# Nanobody side chains at the surface of a DUF3168 protein

The surface covered by the nanobody was formed by two helices and an adjoining strand of the target, a DUF3168 domain-containing protein from *Microbulbifer*. It combined aromatic and aliphatic side chains with charged groups and exposed backbone. All structures were modeled, and every effect on binding described here is a prediction drawn from them.

Target sequence: MIEQSLTTWLRALGATSVRPLFLQVDDAMPGITYTPVAERSSLGIDGTPDTQVSQIQIDVWALSYNDVKSLAQSVMDLNGFAGDFSGLHVGLVEAARNFEDFDAETRRYRVSIDLTIYS

Starting nanobody (VHH): QVQLQESGGGVVGPGGSLRLACAFSGRVSDILLIAWFRQTPGEERDFVAAIVIRTGIISYGDFVEGRFTITRDNAKNTVNLQMNFLKPEDTADYYCAALARDSSGRPRAYWGQGTQVTVSS

Computed backbone of the complex, before any changes:
């Protein structure tokens, strides 16, 4: 459920390939991988389920520095989002830059972004 | 405050063409992207196409297979979807959507009312 809504919006933001965990060799660039890090449910005051909290690492990959920074900024523009997200109600999206690097073997730039989604 | 209105839906035979328009109002600087989605009853919305306003980057859903083209008309504040080689499975309600910042700067999703496309055999 959350993965479908997330991948839909990542595609709309400009990712050509969106994959869990890793990109395949022939996936078109720019690409985004998402890695679920943690998921928990919080309880309301009366003990009923209230909020799902999902922590997801987003890695943005591209063949040029300008392309990776451009797509990463578009992902960062989700910071503060609330509302209906392709059928999923989201209370808040938090987005924070984590790190940037370059993979010499694949010659791909990466920007890593941590998302926390309260749904 | 972004408002969206779709137009251009209708009935067409297989292989036909339609051009949808999404008129949007509000400051362009508040709009992050404009997108088209479609939905058949009882199903989730499918991503059709999007344009990121700041960069002009365009993306399409996999089912489009080169048949649709999204374009932006800056002078008229519209985003258009040219749909060619239409198939019966393209029959759906088509929605324009925007990701845009509200008056407090927070990103929100805005949806139009939808326009019906029917491809009858």
């Amino acid at each position: 459920m959350i993965e479908q809504s997330l991948t839909t919006w990542l595609r709309a933001l400009g990712a050509t390939s969106v994959r869990p965990l890793f990109l395949q060799v022939d996936d078109a660039m720019p690409g985004i991988t998402y890695t679920p890090v943690a998921e928990r449910s919080s309880l309301g005051i009366d003990g009923t389920p209230d909020t799902q909290v999902s922590q997801i690492q987003i890695d943005v990959w591209a063949l040029s520095y300008n392309d990776v920074k451009s797509l990463a900024q578009s992902v960062m523009d989700l910071n503060g989002f609330a509302g209906d997200f392709s059928g999923l109600h989201v209370g808040l999206v938090e987005a924070a830059r984590n790190f940037e690097d370059f993979d010499a073997e694949t010659r791909r730039y990466r920007v890593s972004i941590d998302l926390t989604i309260y749904s | 405050q972004v408002q969206l209105q779709e137009s251009g839906g209708g009935v067409v035979g297989p292989g036909g063409s339609l051009r949808l328009a999404c008129a949007f109002s509000g400051r362009v600087s508040d709009i992050l992207l404009i997108a088209w989605f479609r939905q058949t009853p009882g199903e989730e919305r499918d991503f059709v196409a999007a344009i990121v306003i700041r960069t002009g980057i365009i993306s399409y859903g996999d089912f489009v297979e080169g048949r649709f083209t999204i374009t932006r008309d800056n002078a008229k504040n519209t985003v258009n979807l040219q749909m060619n080689f239409l198939k019966p499975e393209d029959t759906a309600d088509y929605y324009c959507a925007a990701l845009a910042r509200d008056s407090s700067g927070r990103p929100r999703a805005y949806w139009g009312q939808g326009t019906q496309v029917t491809v009858s055999s």

Residues were numbered sequentially along each chain, without an antibody numbering scheme. Initially, the binder's framework, CDR1 and CDR2 lay over the helix running through target Thr8 to Leu13, while CDR3 covered target Trp9 and the stretch from Asp77 to Ala82. All swaps were in the binder, and each design was compared with the working design, the best one up to that point.

## Ile53Met/Ile57Thr

Ile53Met/Ile57Thr, both in CDR2, was computed to be favorable and became the working design. Position 53 had no lasting target contact with either side chain. Ile57 had grazed target Gly14 and Ser70, and the smaller threonine grazed only Gly14. New hydrogen bonds appeared in CDR3, from binder Arg106 and Pro107 to the backbone of target Gly80 and Ala82, respectively. The local contacts did not explain the gain.

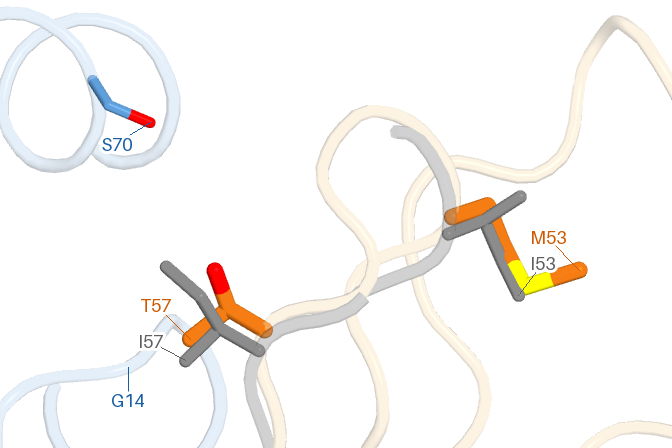
Ile53Met/Ile57Thr near target Gly14 and Ser70, with old side chains in gray, new ones in orange and target residues in blue. Throughout, dashed lines are the polar contacts of just the one model drawn; a bond that most other predictions lack is treated as absent in the text.

## Asp30Ser/Thr57Ile/Ala109Leu

A favorable effect was computed for Asp30Ser/Thr57Ile/Ala109Leu, and all three swaps were carried forward. Position 30 in CDR1 stayed off the target, and Ile57 regained its slight touch on target Ser70. In CDR3, Ala109 had by then contacted only target Phe81, whereas leucine reached Trp9 as well. Binder Phe37 and Phe47 gained contacts with target Trp9 and Thr8, although binder Arg54 and Pro107 lost hydrogen bonds. Better filling of the aromatic patch was a plausible cause, but it was not isolated.

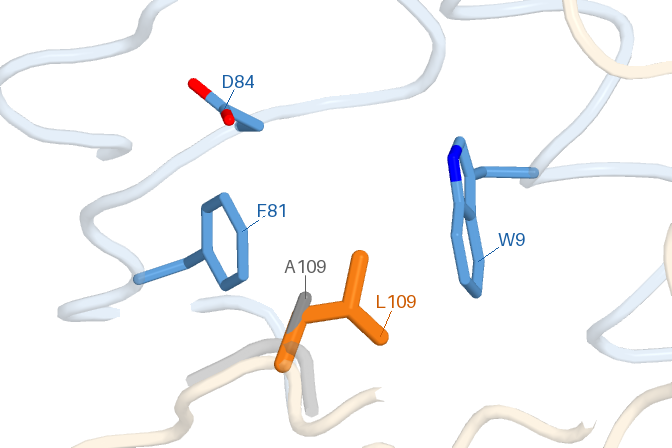
Ala109Leu beside target Trp9, Phe81 and Asp84.

## Val52Phe/Arg101Tyr/Pro107Ser

Val52Phe/Arg101Tyr/Pro107Ser was computed to be strongly unfavorable, and no reliable binding pose emerged. Val52 had rested against target Leu13, and in CDR3, Arg101 had formed a salt bridge with target Asp77 while Pro107 lay along Leu78 to Phe81. Added bulk, lost charge or a looser loop could each have been responsible.

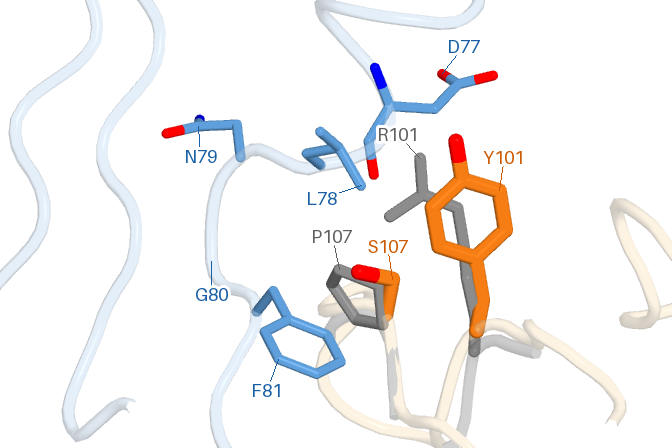
Pro107Ser and Arg101Tyr laid onto the earlier pose, with target Asp77 to Phe81.

## Leu33His/Arg108Tyr

For Leu33His/Arg108Tyr, the computed effect was markedly unfavorable. Leu33 in CDR1 had contacted target Ala12 and Leu13; histidine kept Leu13 but exchanged Ala12 for Ser74. Position 108 skimmed target Phe81 and Ala82 with either residue. Binder Phe47, Val52 and Pro107 lost contact with target Thr8, Leu13 and Leu78, respectively, suggesting that a polar ring sat poorly against the nonpolar helix face.

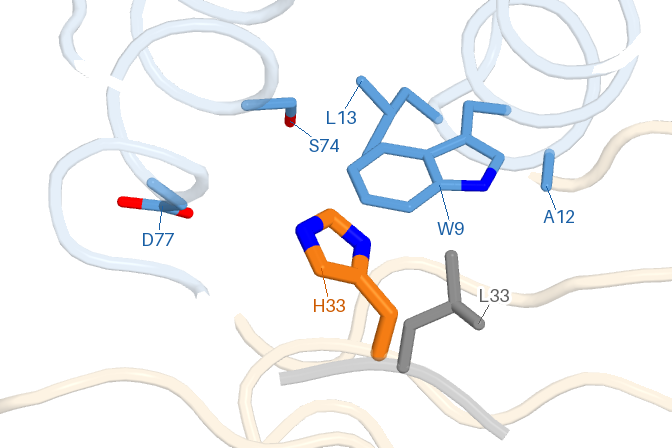
Leu33His among target Trp9, Ala12, Leu13, Ser74 and Asp77.

## Leu99Gly/Pro107His/Leu109Met

The CDR3 swaps Leu99Gly/Pro107His/Leu109Met were computed to be highly unfavorable, leaving the binder's placement uncertain. All three original residues had contacted target Phe81. Removing one side chain and reshaping the other two probably dismantled the hydrophobic cluster around that ring.

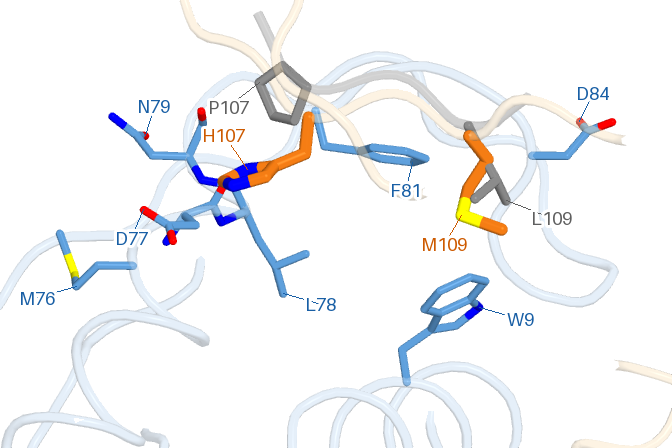
Pro107His and Leu109Met laid onto the earlier pose, near target Trp9 and Asp77 to Phe81.

## Leu99Glu/Arg101Asn

Leu99Glu/Arg101Asn was computed to be very unfavorable, and the binder adopted a different pose. Position 99 left target Phe81 and only brushed target Phe22 and Arg110. Asn101, short and neutral, made no persistent contact in place of the bridge to target Asp77. The cost of burying a carboxylate beside Phe81 may have contributed to the move.

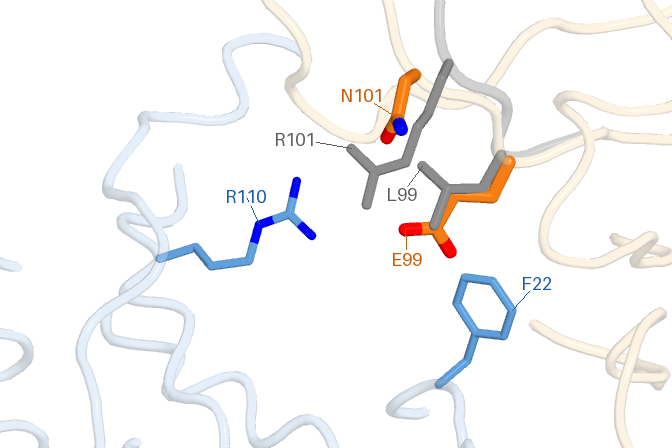
Leu99Glu/Arg101Asn with target Phe22 and Arg110, the old binder laid onto the new pose.

## Leu33Phe/Ser59Asp/Arg101Tyr

The computed outcome of Leu33Phe/Ser59Asp/Arg101Tyr was severely unfavorable, with no dependable model of the complex. Ser59 in CDR2 had hydrogen-bonded to the backbone of target Arg11, and aspartate cannot ordinarily donate such a bond. Phenylalanine may also have crowded target Ala12 and Leu13, while tyrosine lacked the charge to pair with Asp77.

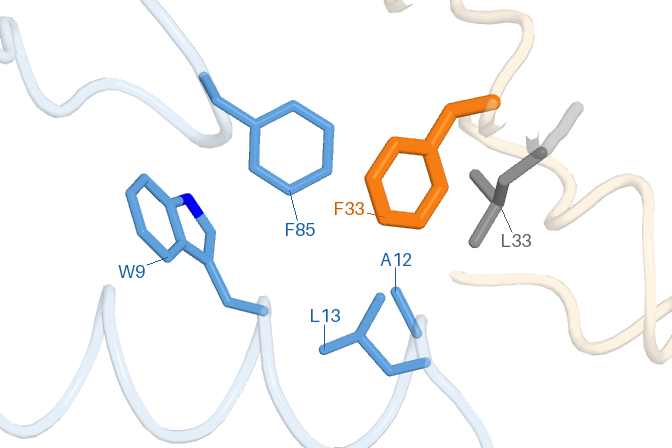
Leu33Phe with target Trp9, Ala12, Leu13 and Phe85.

## Arg101Lys/Pro107Ser

Arg101Lys/Pro107Ser was also computed to be strongly unfavorable and could not be placed with confidence. Lysine preserved the positive charge that had faced target Asp77, yet this was not enough alongside serine at 107. Either the shape of arginine or the fit of proline along target Leu78 to Phe81 appeared to matter, and possibly both.

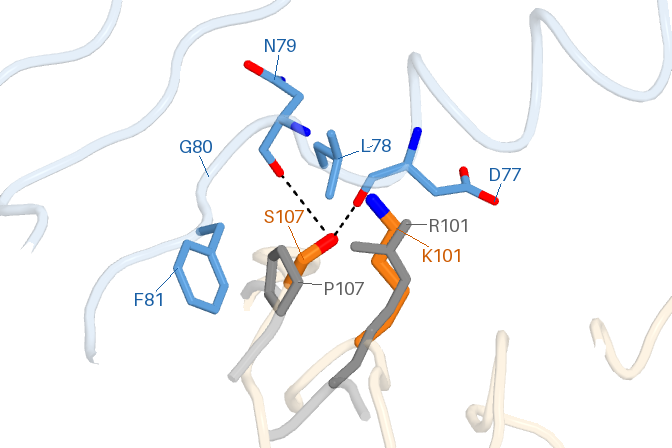
Arg101Lys/Pro107Ser beside target Asp77 to Phe81.

## Val52Ile/Ile57Thr/Leu109Ala

A large unfavorable effect was computed for Val52Ile/Ile57Thr/Leu109Ala. Ile52 still met target Leu13, Thr57 lost its marginal contacts, and Ala109 still reached target Trp9 and Phe81. Binder Leu99, Arg108 and Trp111 gained contacts, but Leu33, Phe37 and Phe47 lost theirs with target Ala12, Trp9 and Thr8. Since Ile57Thr had earlier been part of a gain, the changed volumes at 52 and 109 were likelier causes of this loosened grip on the helix.

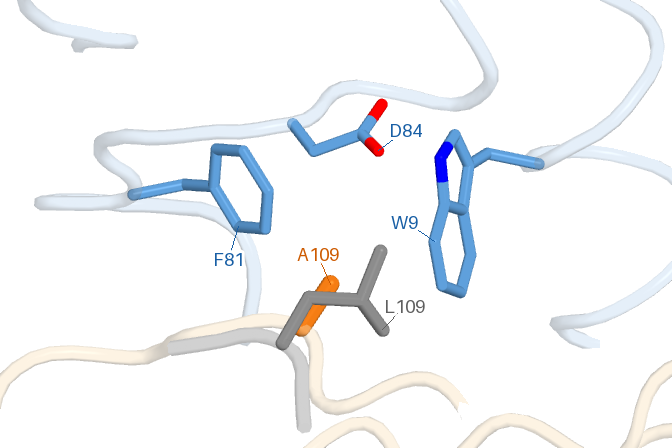
Leu109Ala beside target Trp9, Phe81 and Asp84.

## Leu33Ile/Pro107Met

Leu33Ile/Pro107Met was computed to be highly unfavorable and yielded no trustworthy pose. Both replacements were nonpolar, so hydrophobicity alone seemed insufficient. Isoleucine branches closer to the backbone than the leucine that had fitted target Ala12 and Leu13, and methionine lacks the rigid ring that had lain along the target strand.

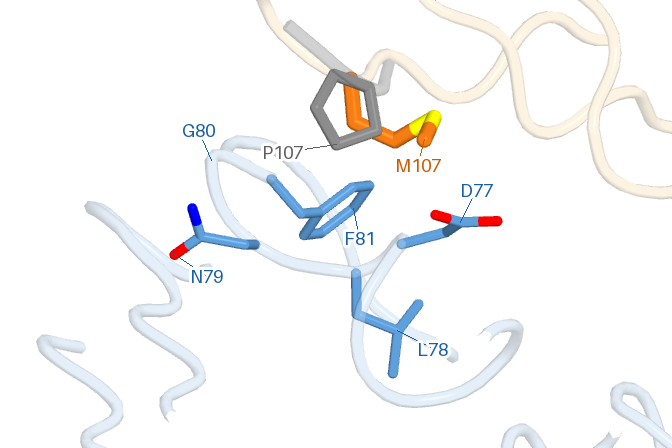
Pro107Met beside target Asp77 to Phe81.

## Ile57Thr/Ile58Leu/Arg106Leu

Ile57Thr/Ile58Leu/Arg106Leu was computed to be favorable and became the working design. Thr57 grazed only target Gly14, giving up Ser70, and position 58 remained out of contact. Leu106 in CDR3 could not keep the arginine side chain's role at the backbone of target Gly80 and merely brushed that residue. However, binder Arg108 took up a hydrogen bond there, and binder Arg54 regained one with target Ser74. These indirect changes may have accounted for the gain, which could not be assigned to one swap.

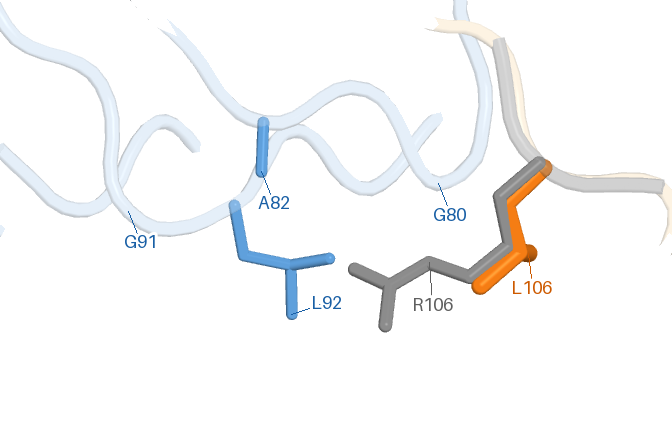
Arg106Leu with target Gly80, Ala82, Gly91 and Leu92.

## Leu32Ile/Thr55Asn/Thr57Ile

The computed effect of Leu32Ile/Thr55Asn/Thr57Ile was essentially neutral, and the working design was retained. Ile32 in CDR1 contacted target Asp77 as leucine had, and position 57 still grazed Gly14. Asn55 turned a slight touch on target Ser70 into a hydrogen bond, and binder Arg54 gained one to the same residue. Such bonds may have done little more than replace bonds to water.

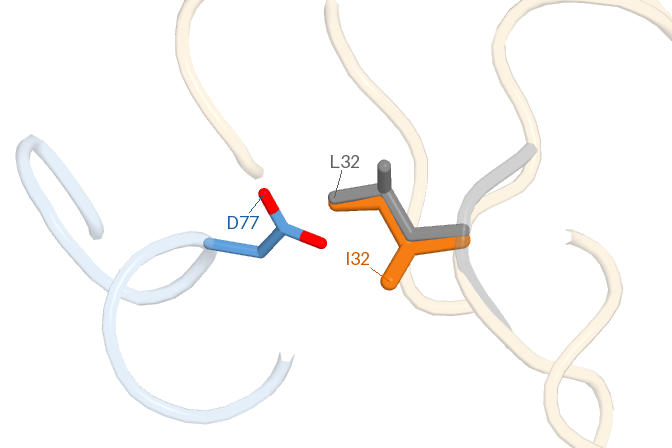
Leu32Ile beside target Asp77.

## Leu32Met/Leu106Gly/Pro107Ile

Leu32Met/Leu106Gly/Pro107Ile was computed to be very unfavorable, with no credible bound arrangement. Leu32 had rested against target Asp77 and Leu106 had only skimmed Gly80, whereas Pro107 had spanned Leu78 to Phe81. Introducing glycine while removing the adjacent proline probably made CDR3 less able to hold its shape.

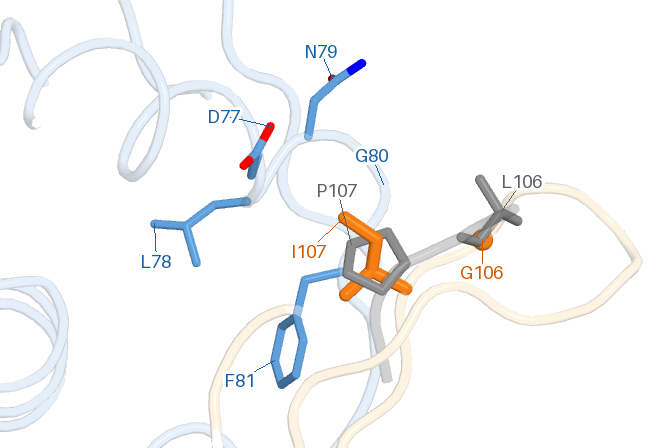
Leu106Gly and Pro107Ile beside target Asp77 to Phe81.

## Met53Ile/Leu106Arg/Leu109Ala

Restoring three starting residues through Met53Ile/Leu106Arg/Leu109Ala was computed to be markedly unfavorable. Position 53 stayed off the target, Arg106 took the bond to target Gly80 back from Arg108, and Ala109 still touched target Trp9 and Phe81. Binder Leu32 lost target Asp77, while binder Leu33 and Leu99 gained Trp9 and binder Arg45 formed a salt bridge with target Asp84. These additions did not compensate, consistent with leucine filling the aromatic patch better than alanine.

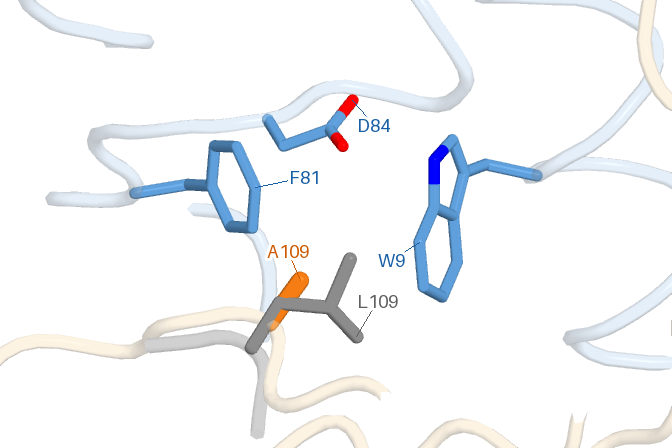
Leu109Ala with target Trp9, Phe81 and Asp84.

## Arg54Leu/Pro107Leu

For Arg54Leu/Pro107Leu, the computed result was severely unfavorable and the pose unresolved. Arg54 in CDR2 had lain against target Gln73 and hydrogen-bonded to Ser74 and the backbone of Ser70. A leucine side chain could not supply those bonds, although the simultaneous loss of proline from the target strand might have been sufficient by itself.

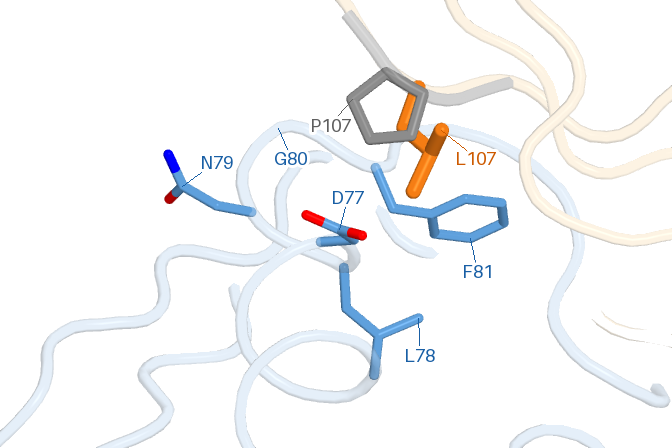
Pro107Leu beside target Asp77 to Phe81.

## Val52Leu/Pro107Thr

Val52Leu/Pro107Thr was computed to be strongly unfavorable. Leu52 kept contact with target Leu13. Thr107 retained Phe81 and exchanged proline's other packing for hydrogen bonds to the backbone of target Asp77, Gly80 and Ala82. Meanwhile, binder Leu33 lost target Ala12, and binder Tyr60 and Arg108 lost their bonds to target Arg11 and Gly80. The new polar contacts apparently did not offset a poorer overall fit.

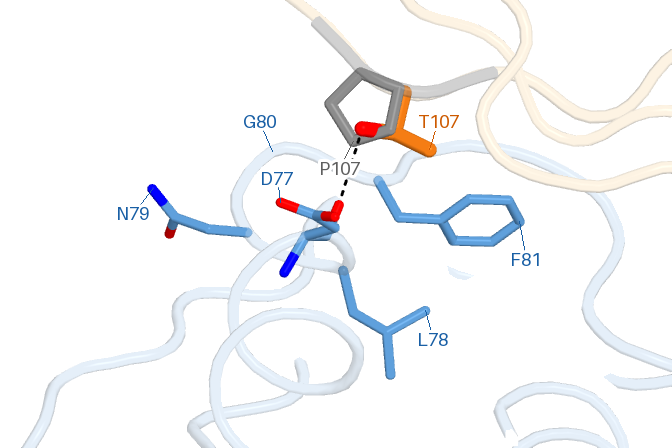
Pro107Thr beside target Asp77 to Phe81.

## Val52Ser/Arg108Tyr/Leu109Asn

A highly unfavorable effect was computed for Val52Ser/Arg108Tyr/Leu109Asn, which had no well-defined pose. Serine and asparagine put polar groups where nonpolar ones had covered target Leu13, Trp9 and Phe81, presumably weakening both hydrophobic patches. Tyrosine also replaced the arginine that had bonded to target Gly80.

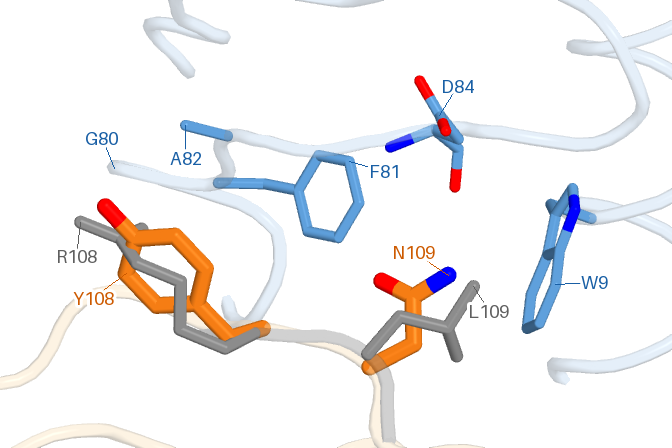
Arg108Tyr and Leu109Asn laid onto the earlier pose, near target Trp9, Gly80, Phe81 and Ala82.

## Thr57Arg/Arg108Phe

Thr57Arg/Arg108Phe was computed to be unfavorable, though less drastically. Arg57 made fuller contact with target Gly14, but Phe108 lost the bond to the Gly80 backbone and only skimmed Phe81 and Ala82. Binder Arg54 also lost its bond to target Ser74, and Pro107 its contact with target Leu78. The aromatic ring may have supported the loop less well than arginine.

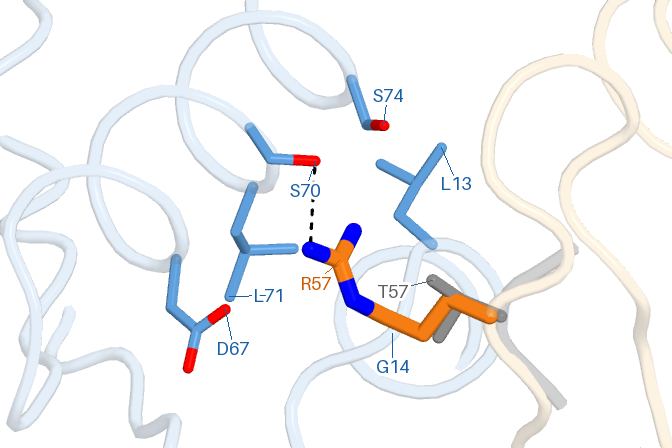
Thr57Arg near target Leu13, Gly14, Ser70 and Ser74.

## Leu32His/Ser59Asp/Pro107Leu

Leu32His/Ser59Asp/Pro107Leu was computed to be very unfavorable, and its position on the target could not be established. Histidine replaced the leucine against target Asp77, and Pro107 was removed from the strand. Aspartate may also have been repelled by the backbone carbonyls of target Arg11 and Ala12, the residues to which Ser59 had bonded.

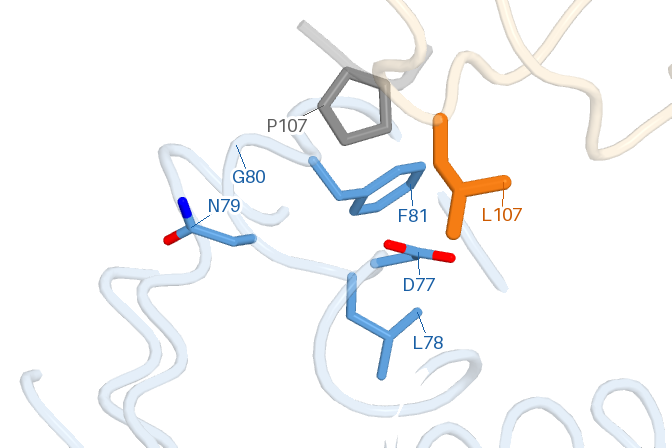
Pro107Leu with target Asp77 to Phe81.

## The final design and the preferences of the target

The best design carried Asp30Ser/Ile53Met/Ile57Thr/Ile58Leu/Arg106Leu/Ala109Leu. It was computed to be much more favorable than the start, with a confidently modeled interface.

Final nanobody: QVQLQESGGGVVGPGGSLRLACAFSGRVSSILLIAWFRQTPGEERDFVAAIVMRTGTLSYGDFVEGRFTITRDNAKNTVNLQMNFLKPEDTADYYCAALARDSSGLPRLYWGQGTQVTVSS

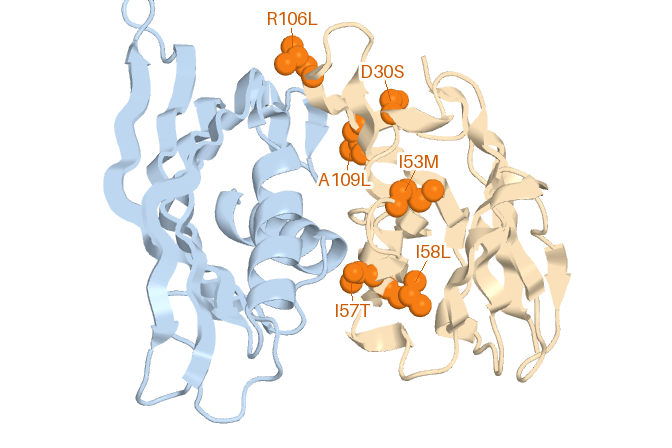
The final complex, with the target in pale blue, the binder in pale orange and side chains differing from the start as orange spheres.

Because swaps always came in groups, preferences at individual positions remained inferences. The predictions favored closely fitting nonpolar side chains: binder Leu99 and Leu109 at the patch formed by target Trp9 and Phe81, Pro107 along target Leu78 to Phe81, and Leu33 and Val52 against the helix at target Ala12 and Leu13. Binder Phe37, Phe47 and Ala50 completed the cover of that helix.

Around this core, the models favored Arg101 opposite target Asp77, Arg54 at Ser70 and Ser74, and Arg108 at the Gly80 backbone. Binder Ser59, Tyr60 and Asp62 held target Arg11, although the last two were never varied. Binder positions 32, 55 and 57 tolerated some change.

The predictions argued against replacing Pro107 or Arg101, reshaping positions 33 and 52, or shrinking or adding polarity at 99 and 109. They likewise disfavored aspartate at 59 and aromatic rings at 108, and did not reward new hydrogen bonds gained at the expense of core packing.